# Reading a Nanobody Interface on a RelE/ParE Toxin

The target is a RelE/ParE family toxin from a type II toxin-antitoxin system of an unclassified Novosphingobium. The site spans a short strand and neighboring helices, with both charged and hydrophobic side chains.

Target sequence: MPSFRITVAARYDLADIDDYSVERFGEEAAEAYARGLTEAFLFLTRYPLSGRLRPELPADTRCKTYRSHLIFYRFTDDTVFIQRILHHSQDAAAHLRP

The binder is a nanobody (VHH) of 122 residues, starting as: QVQLQESGGGLVQAGGSLRLSCAASGTDFRIFYMGWYRQAPGKERELVAGILKRGITEYADSVKGRFTISRDNAKNTVYLQMNSLKPEDTAVYYCAVLAIRIGRLGDRRRYWGQGTQVTVSS

Folding the sequences together gives this model.
Amino acid sequence: MPSFRITVAARYDLADIDDYSVERFGEEAAEAYARGLTEAFLFLTRYPLSGRLRPELPADTRCKTYRSHLIFYRFTDDTVFIQRILHHSQDAAAHLRP
Amino acid sequence: QVQLQESGGGLVQAGGSLRLSCAASGTDFRIFYMGWYRQAPGKERELVAGILKRGITEYADSVKGRFTISRDNAKNTVYLQMNSLKPEDTAVYYCAVLAIRIGRLGDRRRYWGQGTQVTVSS
């Protein structure tokens, strides 16, 4: 069964999202958002090609929307690699360059 | 800043169990991610398992179903329950944490423990 991994950069993105969510909406809302993100990651392990391919980004990066964020990921070797989780107003190319 | 205290390694027979723990201490940091990596001789350090503050977990395929990661947020302590151990699980296991400085958005630091040896004999 496919699994997911979270890159170091994506862990930082999740930390920033959590801090913002707690500060603006409180702990309960932050918990609910994290649950939804987990469900989105699990959905991608079942349907790894469901995200839109972004050919302007490196390494066959795909994108899937979750609420106000875009989940950028790759799928290889039966594993979904969650690369970044960026607010939809952010420049994906600037954040996904090496 | 953040100090990591690992424990629970040792020698065990194949099929046995071990429980690793890692306590993070320090001031002015929030611990968001805690996890375990391992490194066998001549190999690169690899992820074993990780857990975020809100309970999102990840596992290497080689340990999924056998290892369980958990955390106690009040104690900033992460645990790795290792069941059905195999000789290929033999490695030095490192605790890893992502800490965020309180009051300094974007001030993020990654800390590593000293490592604890796990040896699984056949």

All structures and outcomes here are computed predictions, and real binding may differ. Numbering is sequential along each chain and follows no antibody scheme. Toxin residues are marked "target"; all others are the binder's. Each variant is made from and compared with the parent, the best design so far.

## 1. I56Q

Q: Imagine a variant differing from the parent only by I56Q. How would its predicted affinity compare?

A: It is predicted to be much lower. In CDR2, I56 rests against target F4, and with glutamine no reliable binding arrangement emerges. A polar amide probably suits this aromatic neighbor poorly. The parent stays.

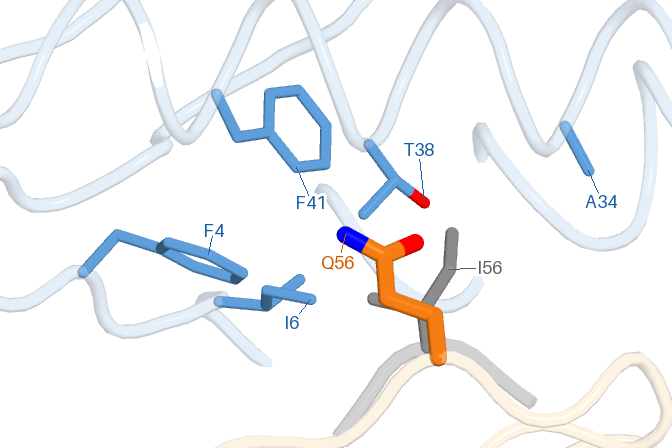
I56Q laid onto the parent's pose near target F4, T38 and F41, with the old side chain gray, the new one orange and target residues blue. Throughout, dashed lines are the polar contacts of just the one model drawn; the text follows the consensus of the predictions, so the two can differ.

## 2. L98W

Q: Is the binder improved by L98W?

A: It appears so; predicted binding strengthens. Both side chains at this CDR3 position lie against target R11 and Y12, but tryptophan's broad ring plausibly covers them better. F32 trades target L14 and D18 for that same pair, and R110 no longer sits near the like-charged target R11. This variant becomes the parent.

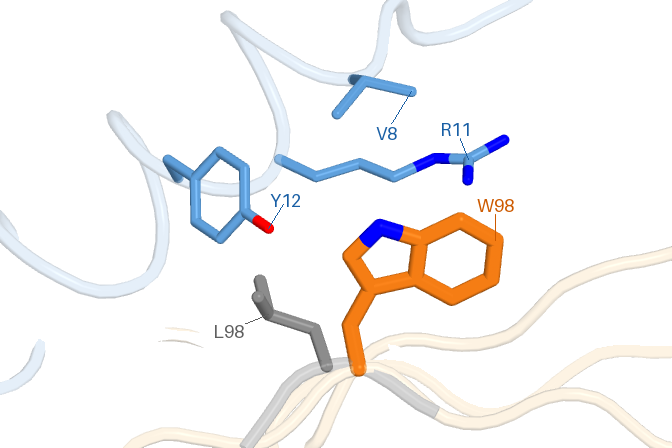
L98W beside target V8, R11 and Y12.

## 3. R54H

Q: Does the R54H variant enhance predicted binding?

A: No, it greatly reduces predicted binding. In CDR2, R54 forms salt bridges with target D18, E27 and E31 and touches target A34. The histidine variant cannot be placed with confidence, perhaps because a shorter, mostly neutral side chain cannot hold this acidic cluster unaided.

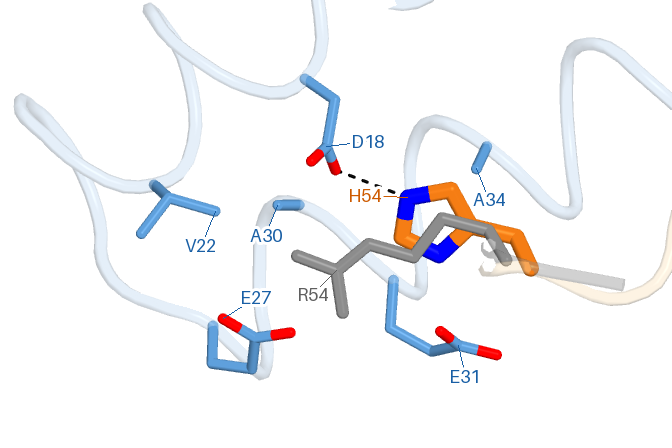
R54H among target D18, E27, E31 and A34.

## 4. F32I/L105P

Q: Does predicted binding survive F32I/L105P intact?

A: Yes, and it is expected to improve. In CDR1, I32 keeps phenylalanine's contacts with target R11, Y12 and A15, while CDR3 position 105 has no stable partner before or after. I56 gains target L14, I100 gains target Y12, and the A99 backbone hydrogen-bonds to that tyrosine. A closer fit or a stiffer loop could be responsible, but neither substitution is isolated. Both are carried forward.

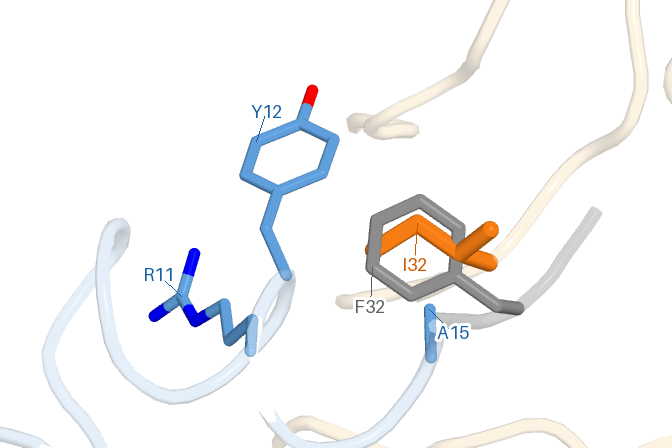
F32I beside target R11, Y12 and A15.

## 5. Y33L/I100F/R108K

Q: Suppose the parent acquires Y33L/I100F/R108K. How would its modelled affinity compare?

A: Modelled affinity is far lower, with no dependable pose. In the parent, Y33 hydrogen-bonds to target R11, I100 and R108 touch target Y12, and R108 pairs with target D16. Leucine cannot supply that hydrogen bond, though any of the substitutions could contribute.

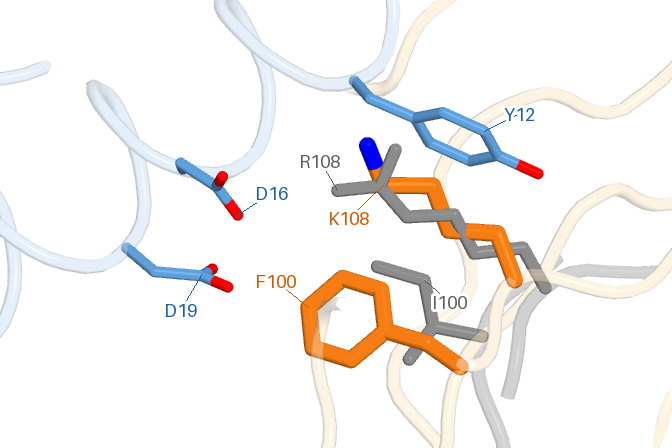
R108K and I100F near target Y12, D16 and D19.

## 6. R54V

Q: Does R54V improve the binder?

A: It appears not; predicted binding worsens sharply. The pose shifts, and valine touches target R35 and T38 in place of arginine's acidic partners. I32 loses target R11 and Y12, and L52 loses target L14. A new salt bridge from R30 to target D18 apparently cannot make up for those R54 provided.

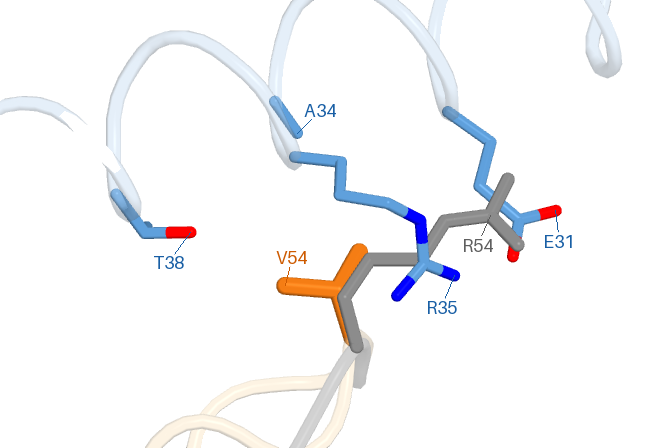
R54V near target E31, R35 and T38, with the parent laid onto the variant's pose.

## 7. Y33D/I56L

Q: Is Y33D/I56L expected to enhance binding?

A: No, a large reduction is expected. D33 forms a salt bridge with target R11, replacing tyrosine's hydrogen bond and packing. Position 56 moves from target L14 and F41 to target F4, I6, T38 and F41. However, hydrogen bonds from Y37 to target R11 and from E58 to the target I6 backbone disappear. That disturbed network may outweigh the new contacts, although the substitutions cannot be judged separately.

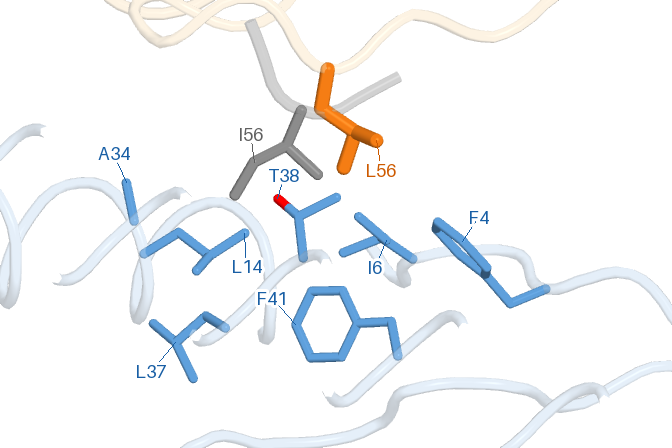
I56L among target F4, I6, L14, T38 and F41.

## 8. I32L/R54I/R108P

Q: Does modelled binding remain intact with I32L/R54I/R108P?

A: No, it is predicted to weaken greatly, and the placement becomes uncertain. Isoleucine cannot reproduce R54's salt bridges, nor proline the one from R108 to target D16. Leucine also changes the shape facing target R11, Y12 and A15. Lost positive charge is a likely contributor.

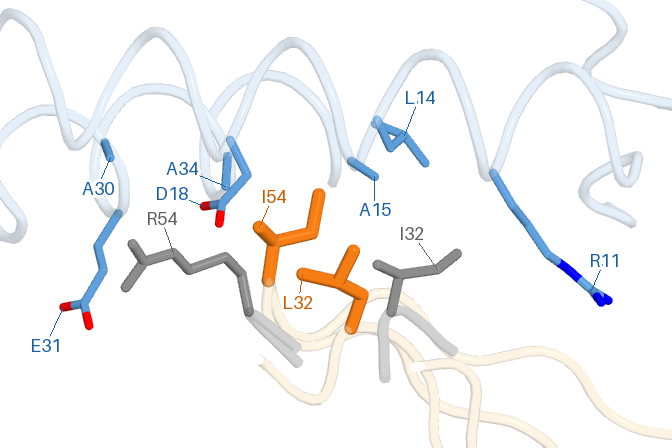
R54I and I32L near target R11, A15, D18 and E31.

## 9. K53R/R54H/R104K

Q: Imagine the parent with K53R/R54H/R104K. How would its predicted affinity compare?

A: Predicted affinity is lower. R53 keeps lysine's salt bridge to target D18 and adds target E27. H54 hydrogen-bonds to target D18 and touches target A34, but lacks arginine's salt bridges. Position 104 has no lasting contact either way, and R108 loses its pairing with target D16. R53 may partly compensate for the missing R54, but the parent stays.

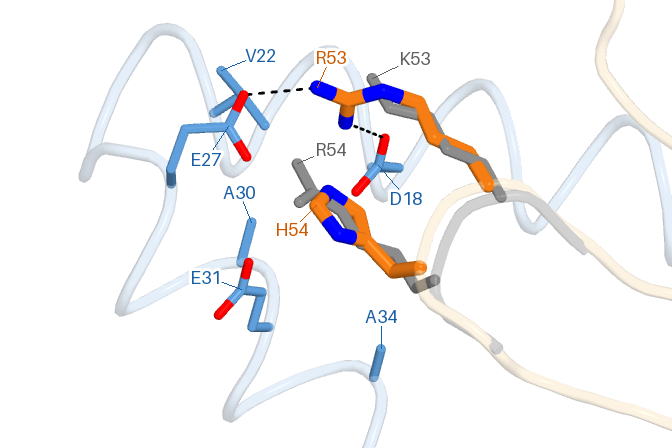
R54H and K53R near target D18, E27, E31 and A34.

## 10. Y33Q/I56L/R108W

Q: Is the binder improved by Y33Q/I56L/R108W?

A: It appears not; computed binding is much worse, and no convincing complex forms. The substitutions remove the ring against target R11, reshape the side chain against target L14 and F41, and remove the charge paired with target D16. Their separate costs are unknown.

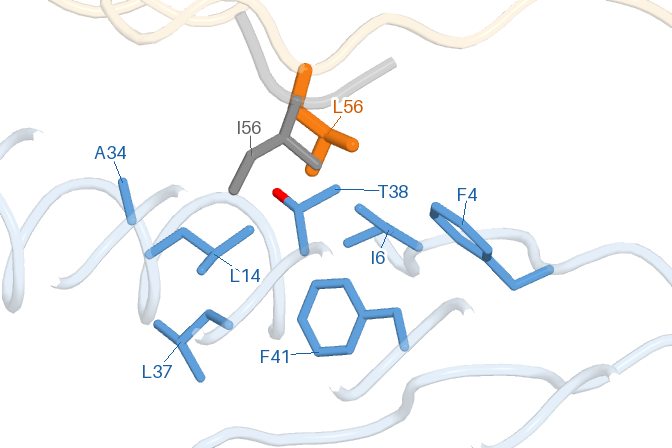
I56L near target F4, L14 and F41.

## 11. I102L/R104K

Q: Does the I102L/R104K variant enhance predicted binding?

A: No, predicted binding is roughly unaltered. Neither CDR3 position holds the target steadily before or after, and both substitutions conserve side-chain character. R108 loses its salt bridge to target D16 without evident cost. The parent is kept.

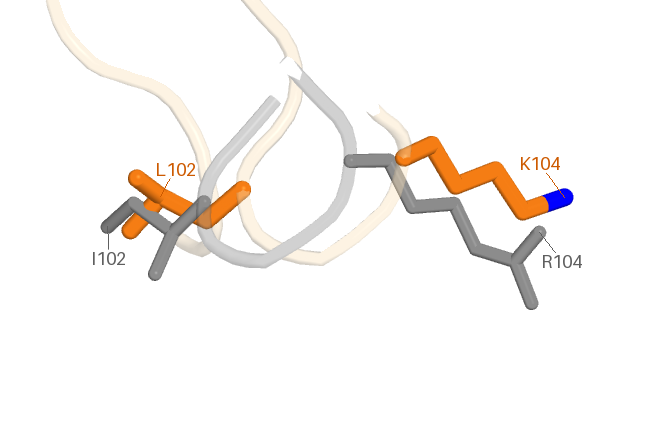
I102L and R104K, with no target residue near enough to draw.

## 12. K53R/R54H/I102L

Q: Does predicted binding survive K53R/R54H/I102L intact?

A: Yes, and it is predicted to improve. The pose shifts, and position 53 exchanges its salt bridge with target D18 for one with target E31. H54 gives up arginine's salt bridges, hydrogen-bonds to target E31 and lies along target A34, R35 and T38. Position 102, previously free, meets target V22 and E27. R30 leaves target D19 for target D18, E27 and E31, apparently inheriting R54's role, while I32 leaves target R11 and Y12.

Each substitution appears in an earlier variant that brings no gain, so the benefit seems to depend on the combination. This variant becomes the parent.

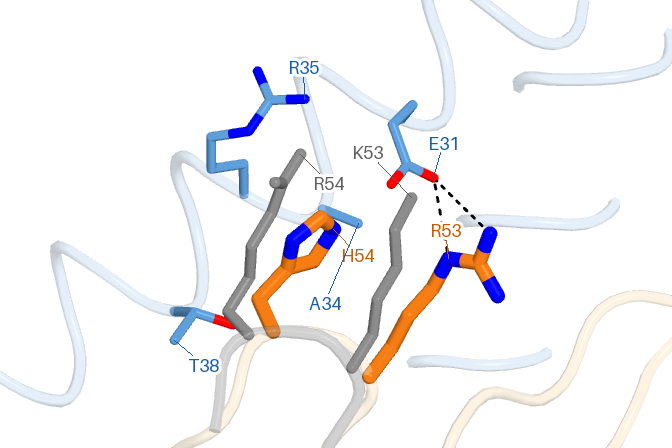
R54H and K53R near target E31, A34, R35 and T38, with the earlier binder laid onto the variant's pose.

## 13. R30M/I100V/R110Y

Q: Suppose the only change is R30M/I100V/R110Y. How would expected affinity compare?

A: Expected affinity is far lower, and the pose is unresolved. Methionine cannot maintain R30's salt bridges to the acidic cluster, a plausible cause. Valine also shortens the side chain against target A15, D18 and D19, whereas R110 only grazes target Y12 in the parent. No single substitution can be blamed.

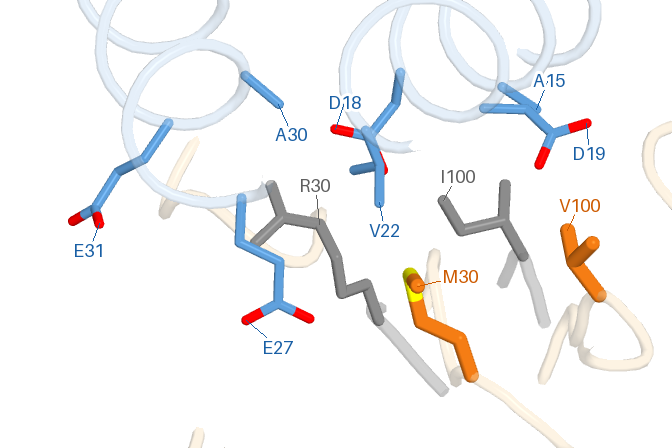
R30M and I100V near target A15, D18, D19, E27 and E31.

## 14. W98F

Q: Does W98F improve the binder?

A: It appears not; predicted binding falls steeply. Phenylalanine still touches target R11 and Y12 and adds target A15. Yet R110 again approaches the like-charged target R11, Y33 loses target I6, and P105 loses target E23. The larger tryptophan may help position the surrounding interface.

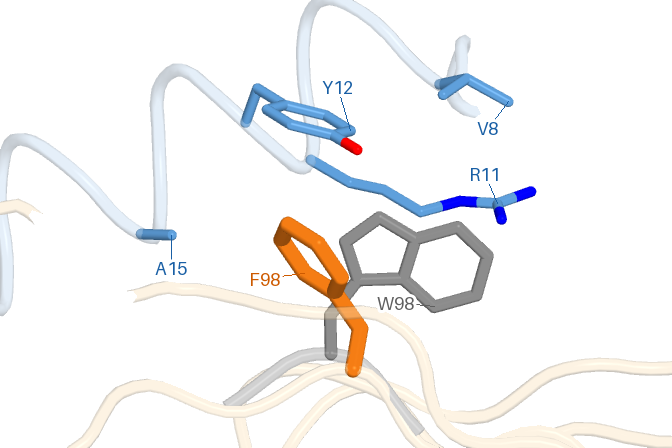
W98F beside target V8, R11, Y12 and A15.

## 15. P105N

Q: Does the P105N variant enhance modelled binding?

A: No, it strongly reduces modelled binding. In this parent P105 rests on target E23, whereas asparagine finds no steady partner. The pose shifts, with R30 returning to target D19 and losing its salt bridge to target D18 and its packing against target V22 and E27. Proline's rigidity may support the parent's CDR3 shape.

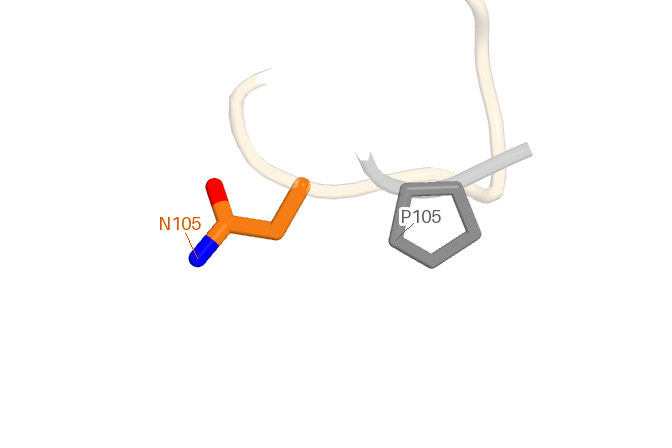
P105N, with the parent laid onto the variant's pose and no target residue near enough to draw.

## 16. I32F/W98L/R108E

Q: Does predicted binding come through I32F/W98L/R108E intact?

A: No, it is predicted to be much weaker. F32 retains target L14, A15 and D18, and L98 retains target R11 and Y12. E108 still touches target Y12 and A15, but replaces a salt bridge with negative charge near target D16 and D19. Repulsion and the loss of tryptophan may both contribute.

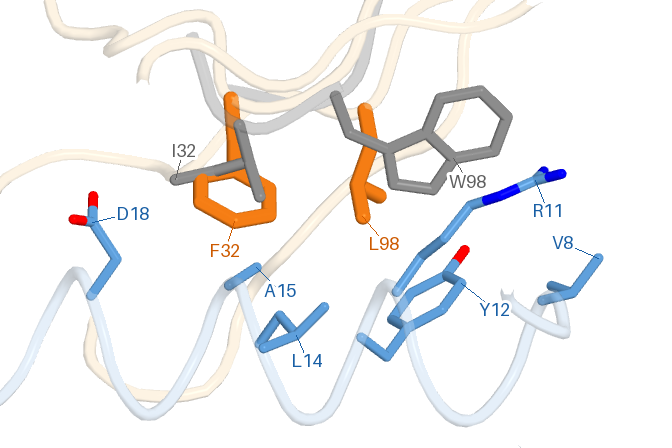
I32F and W98L near target R11, Y12, L14, A15 and D18.

## 17. R101Y/G106D

Q: Imagine the parent with R101Y/G106D. How would its computed affinity compare?

A: Computed affinity is far lower. In the parent, R101 brushes target D19 and the G106 backbone hydrogen-bonds to it. Neither replacement keeps a stable contact, and the pose shifts. Aspartate may be repelled here or disfavor a bend that glycine permits, though R101Y could also matter.

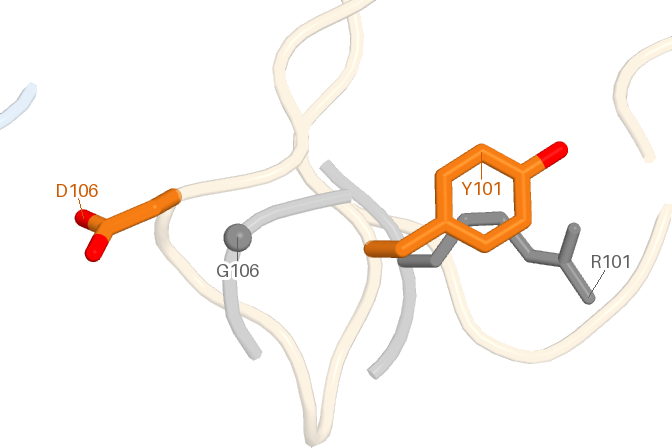
G106D and R101Y, with the parent laid onto the variant's pose and no target residue near enough to draw.

## What this target wants from a binder

The best design is variant 12, carrying F32I/K53R/R54H/W98 in place of L98/I102L/L105P. It is predicted to bind far better than the starting nanobody, with a confidently modelled interface.

Final sequence: QVQLQESGGGLVQAGGSLRLSCAASGTDFRIIYMGWYRQAPGKERELVAGILRHGITEYADSVKGRFTISRDNAKNTVYLQMNSLKPEDTAVYYCAVWAIRLGRPGDRRRYWGQGTQVTVSS

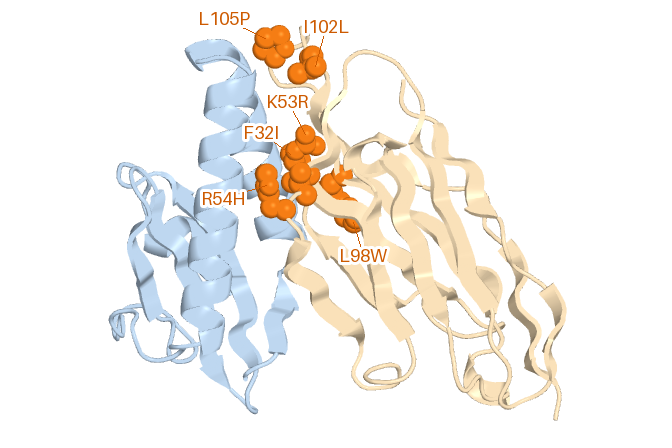
The final complex, with the target pale blue, the binder pale orange and side chains that differ from the start as orange spheres.

The predictions favor aromatic side chains around target R11 and Y12. Tryptophan at 98 outperforms both leucine and phenylalanine, while Y33, Y37 and E58 give target R11 polar partners. Hydrophobic L52 and I56 cover target F4 and F41, and I32 and I100 pack around target A15.

They also favor an arginine facing target D18, E27 and E31, supplied first by R54 and finally by R30. Histidine at 54 is favored only alongside R53 and L102. In CDR3, L102 packs against target V22, rigid P105 meets target E23, the G106 backbone reaches target D19, and R108 complements target D16.

The predictions argue against glutamine at 56, smaller side chains at 98, asparagine at 105 and uncompensated loss of positive charge at the acidic cluster. Replacing Y33 or placing acidic side chains near target D16 and D19 also looks unfavorable, though that evidence comes only from combined substitutions.